The site on HypC, a hydrogenase maturation factor from Bacillota, posed a mixed chemical problem. A binder had to cover leucines and isoleucines spread across helix, strand and loop while accommodating the acidic and polar side chains among them.

Target sequence: MCLAIPGTITAIEQEEAVVDYGGTTRRASIRLLPDSTIGDTVLVHAGFVIQKLDPESGAELEALLKEIESL

Starting minibinder, 92 residues: HHHERLFRALLRRFLRRLRRRGLRMSERTRRRIVRRLNRLFERFARTGNERDFERDSARIYLEMLAEVPEEDREVLAVHLTAFIHAIHKLLQ

Predicted complex (target, then binder):
């Protein structure tokens, strides 16, 4: 389940973003956040880009997720 | 029940973290968040259905982001995502 990991938009084609997760990519609709651009760090749920994160917030989430997964 | 006690502890920590980050929520919004997260936990604990968990969590996510001011959405997004992941991990 990739909903918990922030990704980076590397391409946008029509209404879809290509989101990179450090080598693995997935497509997501930007209909909920049409202002999404290449280079944005984003959260994806159920195939939709739902939230843009600044770098500090993205790093905070990644740290929280790593702590949870190491348990 | 052990899982229920851990869930409640995680939920209290989640709510405290939101307050520490300055997220402002009405009491009505807070009660809705708590109710929806309790339901997510109870349903997943009962069924273990991964597709339903993903769908339910996405719905909760979108509904809760719509209930807070735009300035608070990023803080909510970070901590809600981590908490939903923790629920999933707890019940594995």
């Amino acid at each position: 389940m990739c909903l918990a990991i922030p990704g980076t938009i590397t391409a946008i084609e029509q209404e879809e973003a290509v989101v990179d997760y450090g080598g693995t990519t997935r497509r997501a609709s930007i209909r909920l956040l049409p202002d999404s651009t290449i280079g944005d760090t984003v959260l994806v749920h159920a195939g939709f880009v739902i939230q843009k994160l600044d770098p500090e917030s993205g790093a905070e989430l990644e740290a929280l997720l790593k702590e949870i997964e190491s348990l | 029940h052990h899982h229920e006690r851990l869930f409640r502890a995680l939920l209290r920590r989640f709510l405290r973290r939101l307050r520490r980050r300055g997220l402002r929520m009405s009491e009505r919004t807070r009660r809705r968040i708590v109710r929806r997260l309790n339901r997510l936990f109870e349903r997943f604990a009962r069924t273990g259905n991964e597709r339903d968990f993903e769908r339910d969590s996405a719905r909760i996510y979108l509904e809760m982001l719509a209930e807070v001011p735009e300035e608070d959405r990023e803080v909510l997004a970070v901590h809600l995502t981590a908490f939903i992941h923790a629920i999933h991990k707890l019940l594995q």

All structures and binding outcomes here were computed, with none measured experimentally. The starting design, the initial lead, met HypC mainly through helix 4, with help from helices 1 and 3. Residues below belong to the binder unless marked as the target's.

## Design 1: position 65

Changing leucine 65 to glutamine left the ranking about the same. On helix 3, the leucine had only grazed target Ile50 and Gln51, and glutamine still grazed the latter. Such marginal contact may explain why polarity mattered little. The starting design remained the current lead.

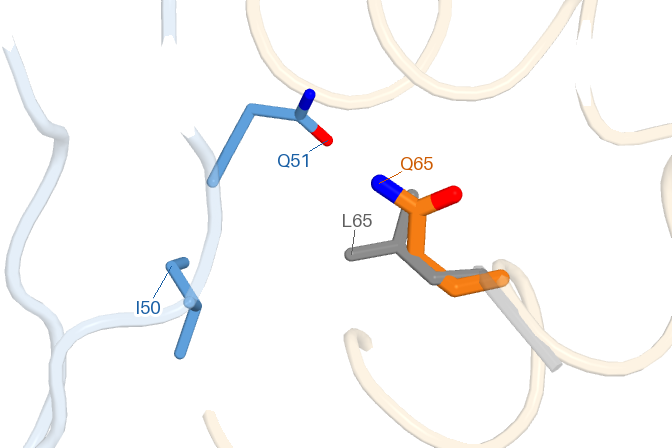
Leucine 65 (gray) to glutamine (orange), with target Ile50 and Gln51 (blue). Throughout, dashed lines are the polar contacts of just the one model drawn; a bond that most other predictions lack is treated as absent in the text.

## Design 2: position 58

Alanine 58 to leucine was predicted to boost binding. Alanine had scarcely reached target His45 and Ala46 from helix 3, whereas leucine lay against both and against target Phe48. Ser57 also gained a hydrogen bond to target His45. The larger nonpolar side chain probably filled unused space, and this became the current lead.

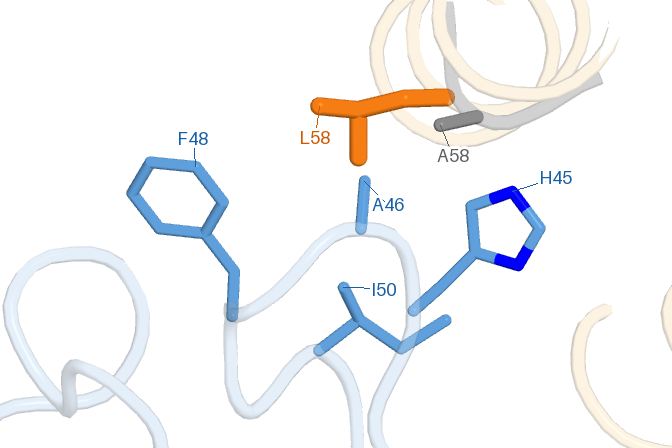
Alanine 58 to leucine, with target His45, Ala46 and Phe48.

## Design 3: position 77

With alanine 77 changed to histidine, the modelled interface deteriorated sharply. Histidine kept alanine's contact with target Gln51 and added a hydrogen bond to it. Farther along helix 4, however, Thr81 lost target Leu61 and His85 lost its hydrogen bond to target Glu69, suggesting that the ring displaced the helix. Alanine was retained.

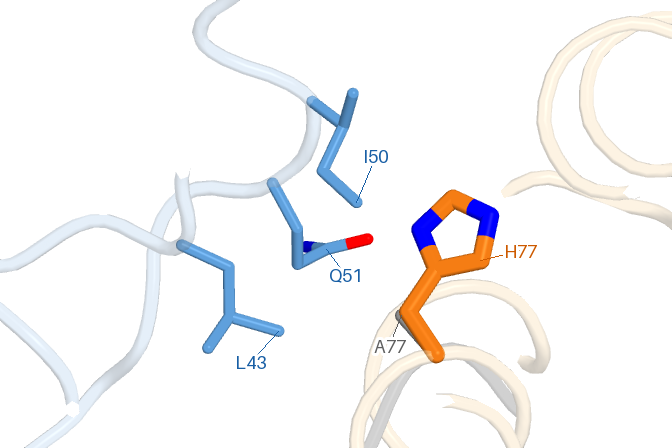
Alanine 77 to histidine, with target Leu43, Ile50 and Gln51.

## Design 4: positions 54 and 77

Glutamate 54 to tryptophan, together with alanine 77 to isoleucine, ranked far lower and was dropped. On helix 3, Trp54 turned faint contacts into packing against target Cys2 and a backbone hydrogen bond to target His45. Ile77 still met target Gln51, but His85 lost target Ile68 and Glu69. Crowding at 77 would fit both replacements tried there, although tryptophan could share the blame.

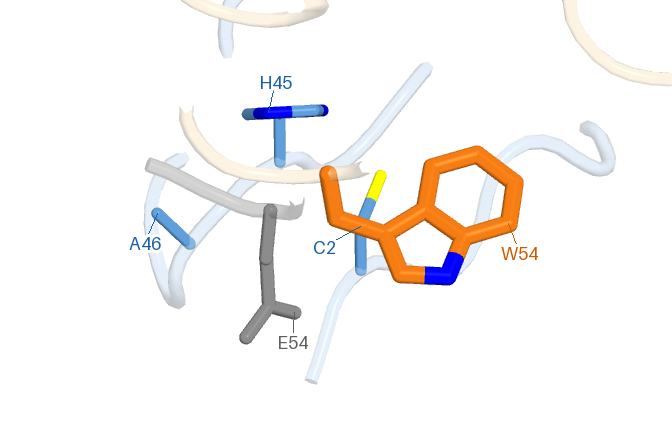
Glutamate 54 to tryptophan, with target Cys2, His45 and Ala46.

## Design 5: positions 55 and 74

Arginine 55 to glutamine plus glutamate 74 to proline was computed to be favorable. On helix 4, Glu74 had hydrogen-bonded to target Ser57 and the backbone of target Asp54, but sat near that aspartate's negative charge. Proline only skimmed this region. Gln55 brushed target Ala46, where arginine had made no lasting contact. Relief of repulsion may have outweighed the lost bonds, though neither substitution was isolated. Both entered the current lead.

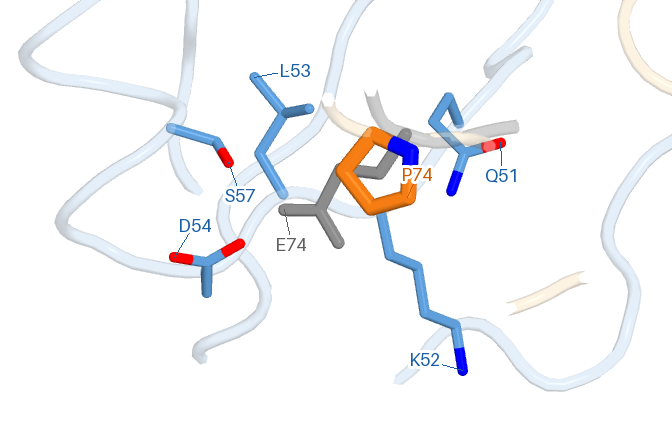
Glutamate 74 to proline, with target Leu53, Asp54 and Ser57.

## Design 6: position 10

The modelled interface improved on changing leucine 10 to tyrosine, which was carried forward. Leucine had no consistent target contact, while the longer tyrosine just reached target Leu71 from helix 1. Phe53 gained target Leu3, and Tyr61 gained target Ala4 and Leu43, although other contacts disappeared. The benefit may therefore have come indirectly, from how the binder settled.

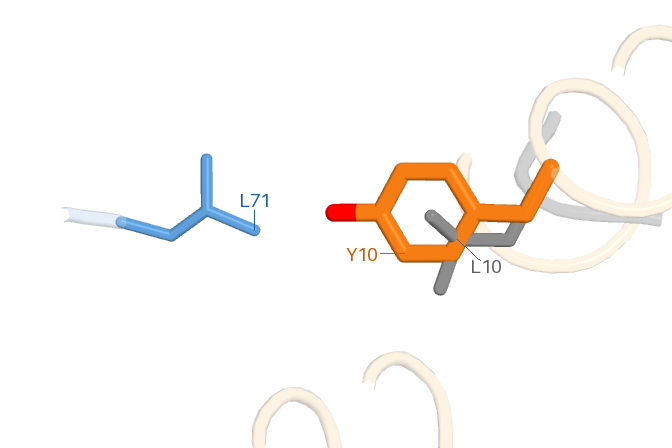
Leucine 10 to tyrosine, with target Leu71.

## Design 7: position 78

Valine 78 to asparagine was predicted to diminish binding greatly. From helix 4, valine had nestled among target Leu53, Ser57, Glu60 and Leu61. Asparagine hydrogen-bonded to the backbone of target Ser57 but gave up target Leu53 and Glu60. That bond probably could not repay the cost of burying an amide among leucines, and valine stayed.

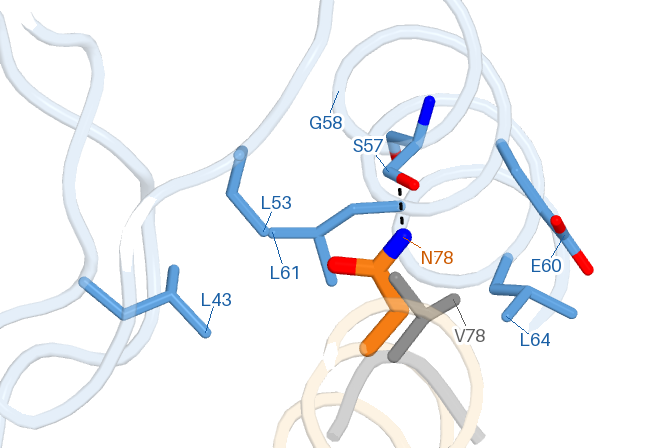
Valine 78 to asparagine, with target Leu53, Ser57, Glu60 and Leu61.

## Design 8: position 61

Tyrosine 61 to aspartate ranked lower than the current lead. The ring on helix 3 had spanned target Ala4, Leu43, His45 and Ile50. Aspartate hydrogen-bonded to the histidine and touched the isoleucine but lost the others. A short, charged group seemed a poor cover for this largely nonpolar patch, and it was discarded.

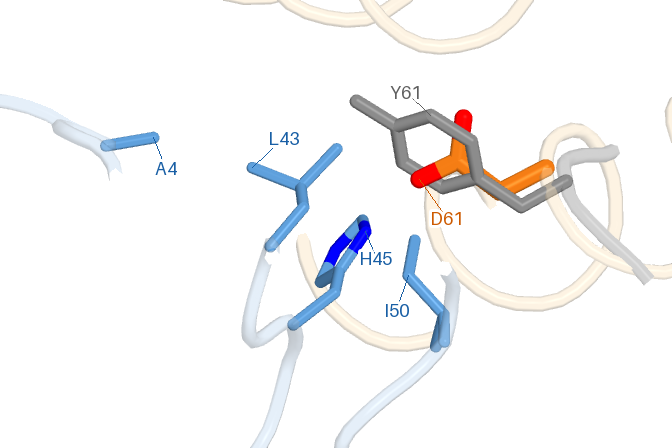
Tyrosine 61 to aspartate, with target Ala4, Leu43, His45 and Ile50.

## Design 9: positions 81 and 89

Combining threonine 81 to serine with lysine 89 to tryptophan was computed to be unfavorable. Serine traded packing against target Ala4 for a hydrogen bond to its backbone. Tryptophan stayed against target Ile68 and Leu71 but lacked lysine's hydrogen bond to the latter's backbone. Either loss on helix 4 could have mattered, and neither substitution was kept.

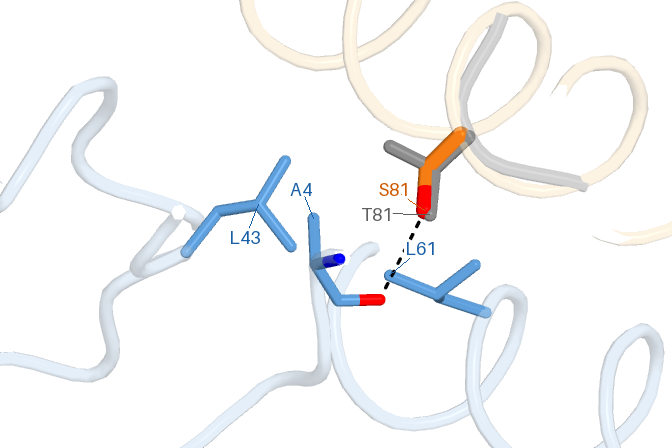
Threonine 81 to serine, with target Ala4, Leu43 and Leu61.

## Design 10: positions 82 and 88

Alanine 82 to leucine with histidine 88 to tyrosine made the modelled interface deteriorate. Leu82 extended alanine's contact with target Leu64 to target Leu61 and Leu65, while Tyr88 exchanged target Cys2 for target Met1. Nearby on helix 4, Val78 lost target Glu60 and Thr81 lost target Leu43. Added bulk may have disturbed the existing fit, and the pair was set aside.

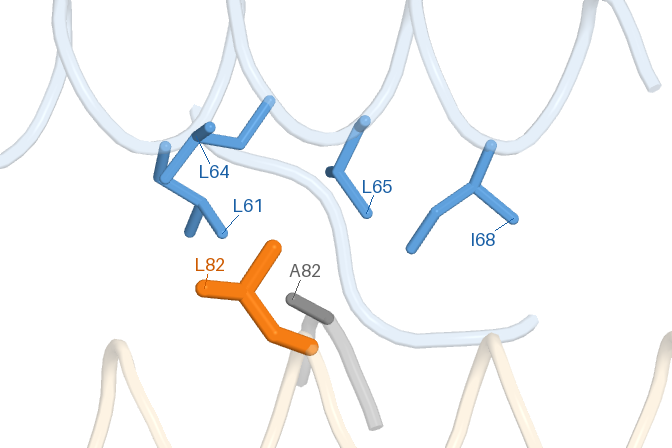
Alanine 82 to leucine, with target Leu61, Leu64 and Leu65.

## Design 11: position 57

Serine 57 to leucine was predicted to diminish binding. Both side chains rested against target His45, but with leucine present, the helix 3 neighbors Glu54 and Leu58 lost their interactions with that histidine. The larger group plausibly held them away. Serine was retained.

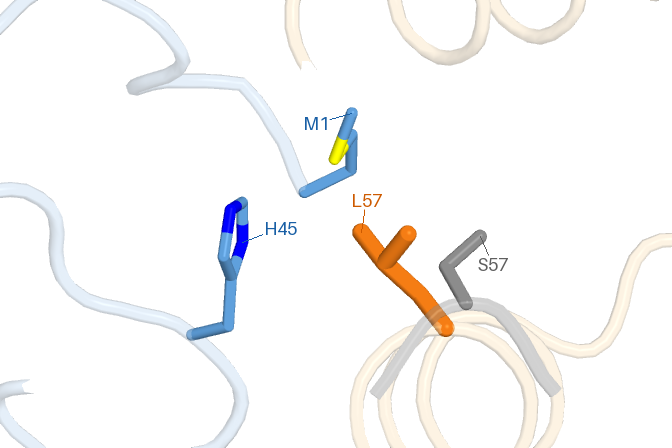
Serine 57 to leucine, with target Met1 and His45.

## Design 12: positions 10 and 55

Reverting tyrosine 10 to leucine and glutamine 55 to arginine ranked lower, so the current lead stood. Their light contacts with target Leu71 and Ala46 vanished, as did those of Phe53 with target Leu3 and Tyr61 with target Ala4. This fitted an indirect role for Tyr10 without separating it from Gln55.

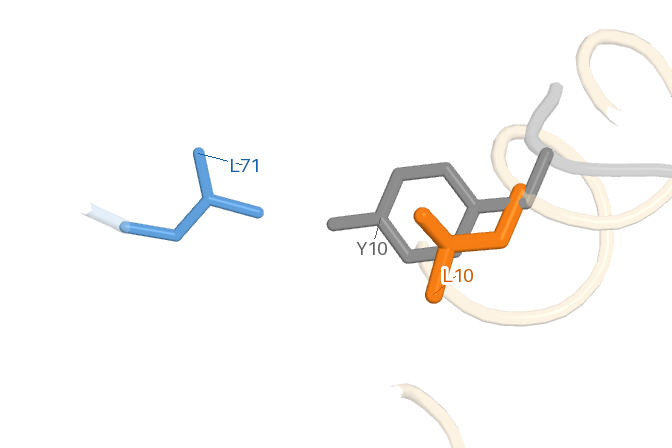
Tyrosine 10 to leucine, with target Leu71.

## Design 13: position 21

Arginine 21 to leucine was computed to be unfavorable. Arginine had formed a salt bridge from helix 1 to target Glu60, whereas leucine found no steady partner. Phe53 and Tyr61 also lost contacts. The charge pair probably helped position the binder, and arginine stayed.

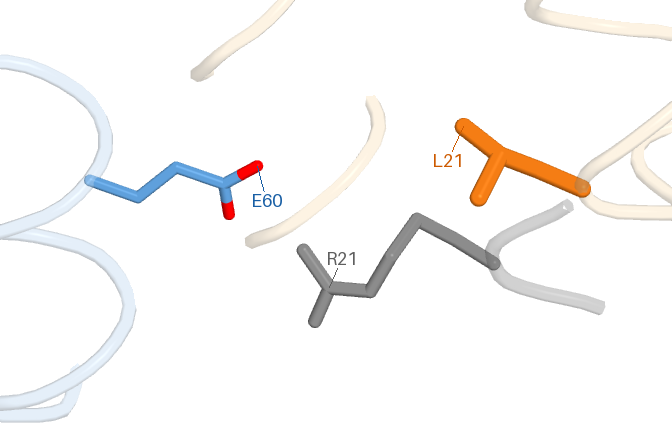
Arginine 21 to leucine, with target Glu60.

## Design 14: position 86

Alanine 86 to valine left predicted binding essentially unchanged and was not adopted. Either residue met target Ile68 from helix 4. Lys89 lost that isoleucine but gained a hydrogen bond to the backbone of target Glu69, perhaps an even trade.

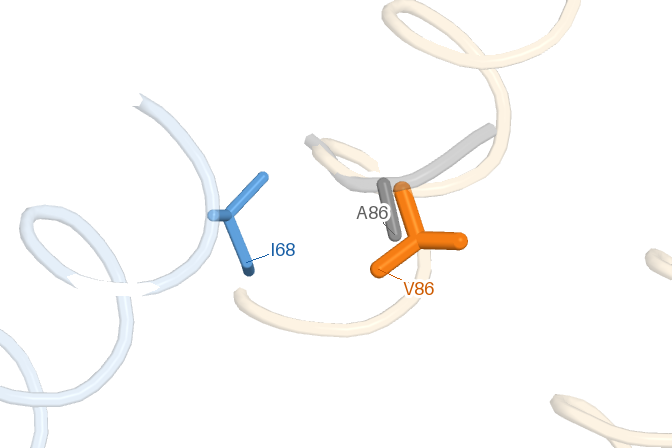
Alanine 86 to valine, with target Ile68.

## Design 15: positions 62 and 85

Leucine 62 to isoleucine alongside histidine 85 to arginine ranked about level with the current lead, which was kept. Ile62 firmed up a faint contact with target Leu32. Arg85 formed a salt bridge with target Glu69 but gave up histidine's contact with target Leu3 and its hydrogen bond to the backbone of target Ala4. Gains and losses may have cancelled.

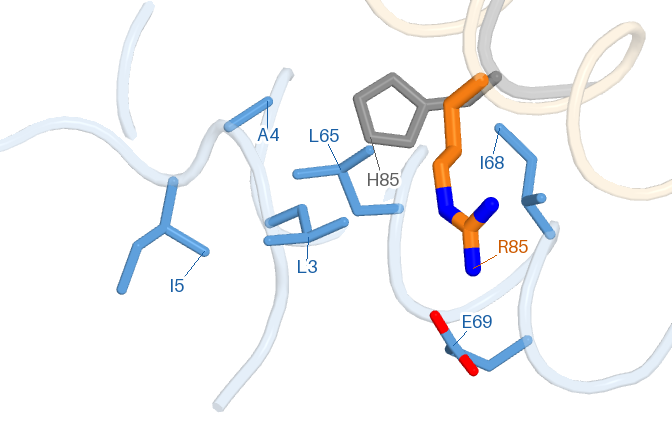
Histidine 85 to arginine, with target Leu3, Ala4, Leu65, Ile68 and Glu69.

## Design 16: position 61

After tyrosine 61 was changed to isoleucine, the modelled interface deteriorated. Isoleucine held target His45 and Ile50 but, like aspartate, missed target Ala4 and Leu43. Nonpolar character alone appeared insufficient without the ring's reach, and tyrosine remained.

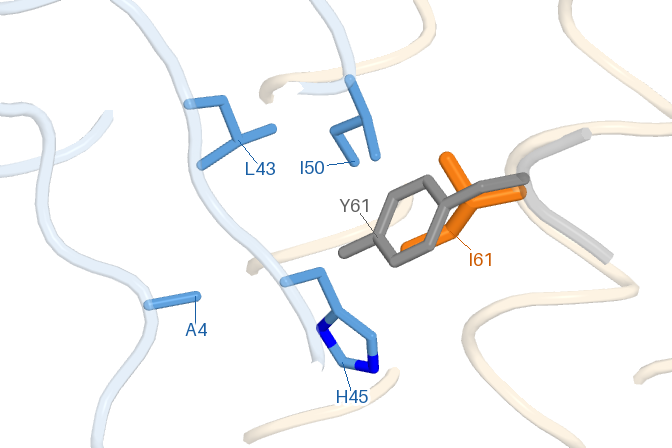
Tyrosine 61 to isoleucine, with target Ala4, Leu43, His45 and Ile50.

## What the predictions favored

Design 6 was best overall, ranking far higher than the start, with a confidently predicted interface. It carried leucine 10 to tyrosine, arginine 55 to glutamine, alanine 58 to leucine and glutamate 74 to proline.

Final sequence: HHHERLFRAYLRRFLRRLRRRGLRMSERTRRRIVRRLNRLFERFARTGNERDFEQDSLRIYLEMLAEVPEEDRPVLAVHLTAFIHAIHKLLQ

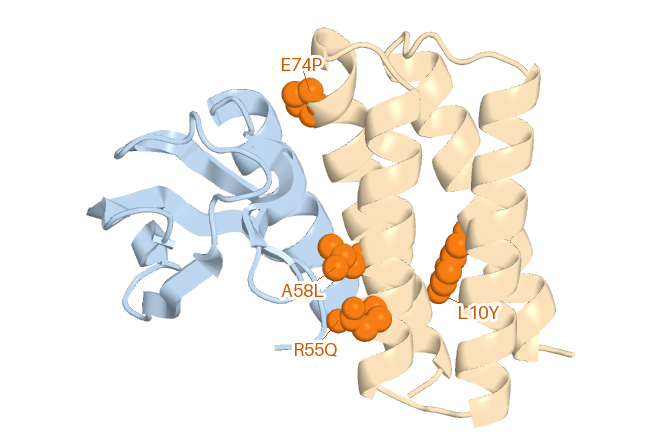
The final complex, with HypC pale blue, the binder pale orange and substituted side chains as orange spheres.

The predictions favored an interface carried by helices 3 and 4: aromatic Tyr61 across the target's strands, nonpolar Leu58 beside target His45, and compact, hydrophobic Val78 against the target's helix. Thr81, Ala82, His85, His88 and Lys89 extended that surface, though they were changed only in pairs. Around the rim, the models preferred a positive Arg21 opposite target Glu60, tyrosine at 10, and the uncharged combination of Gln55 and Pro74.

They disfavored bulk at 57 and 77, a polar amide at 78 and shorter side chains at 61. A new hydrogen bond often failed to compensate when existing packing was lost.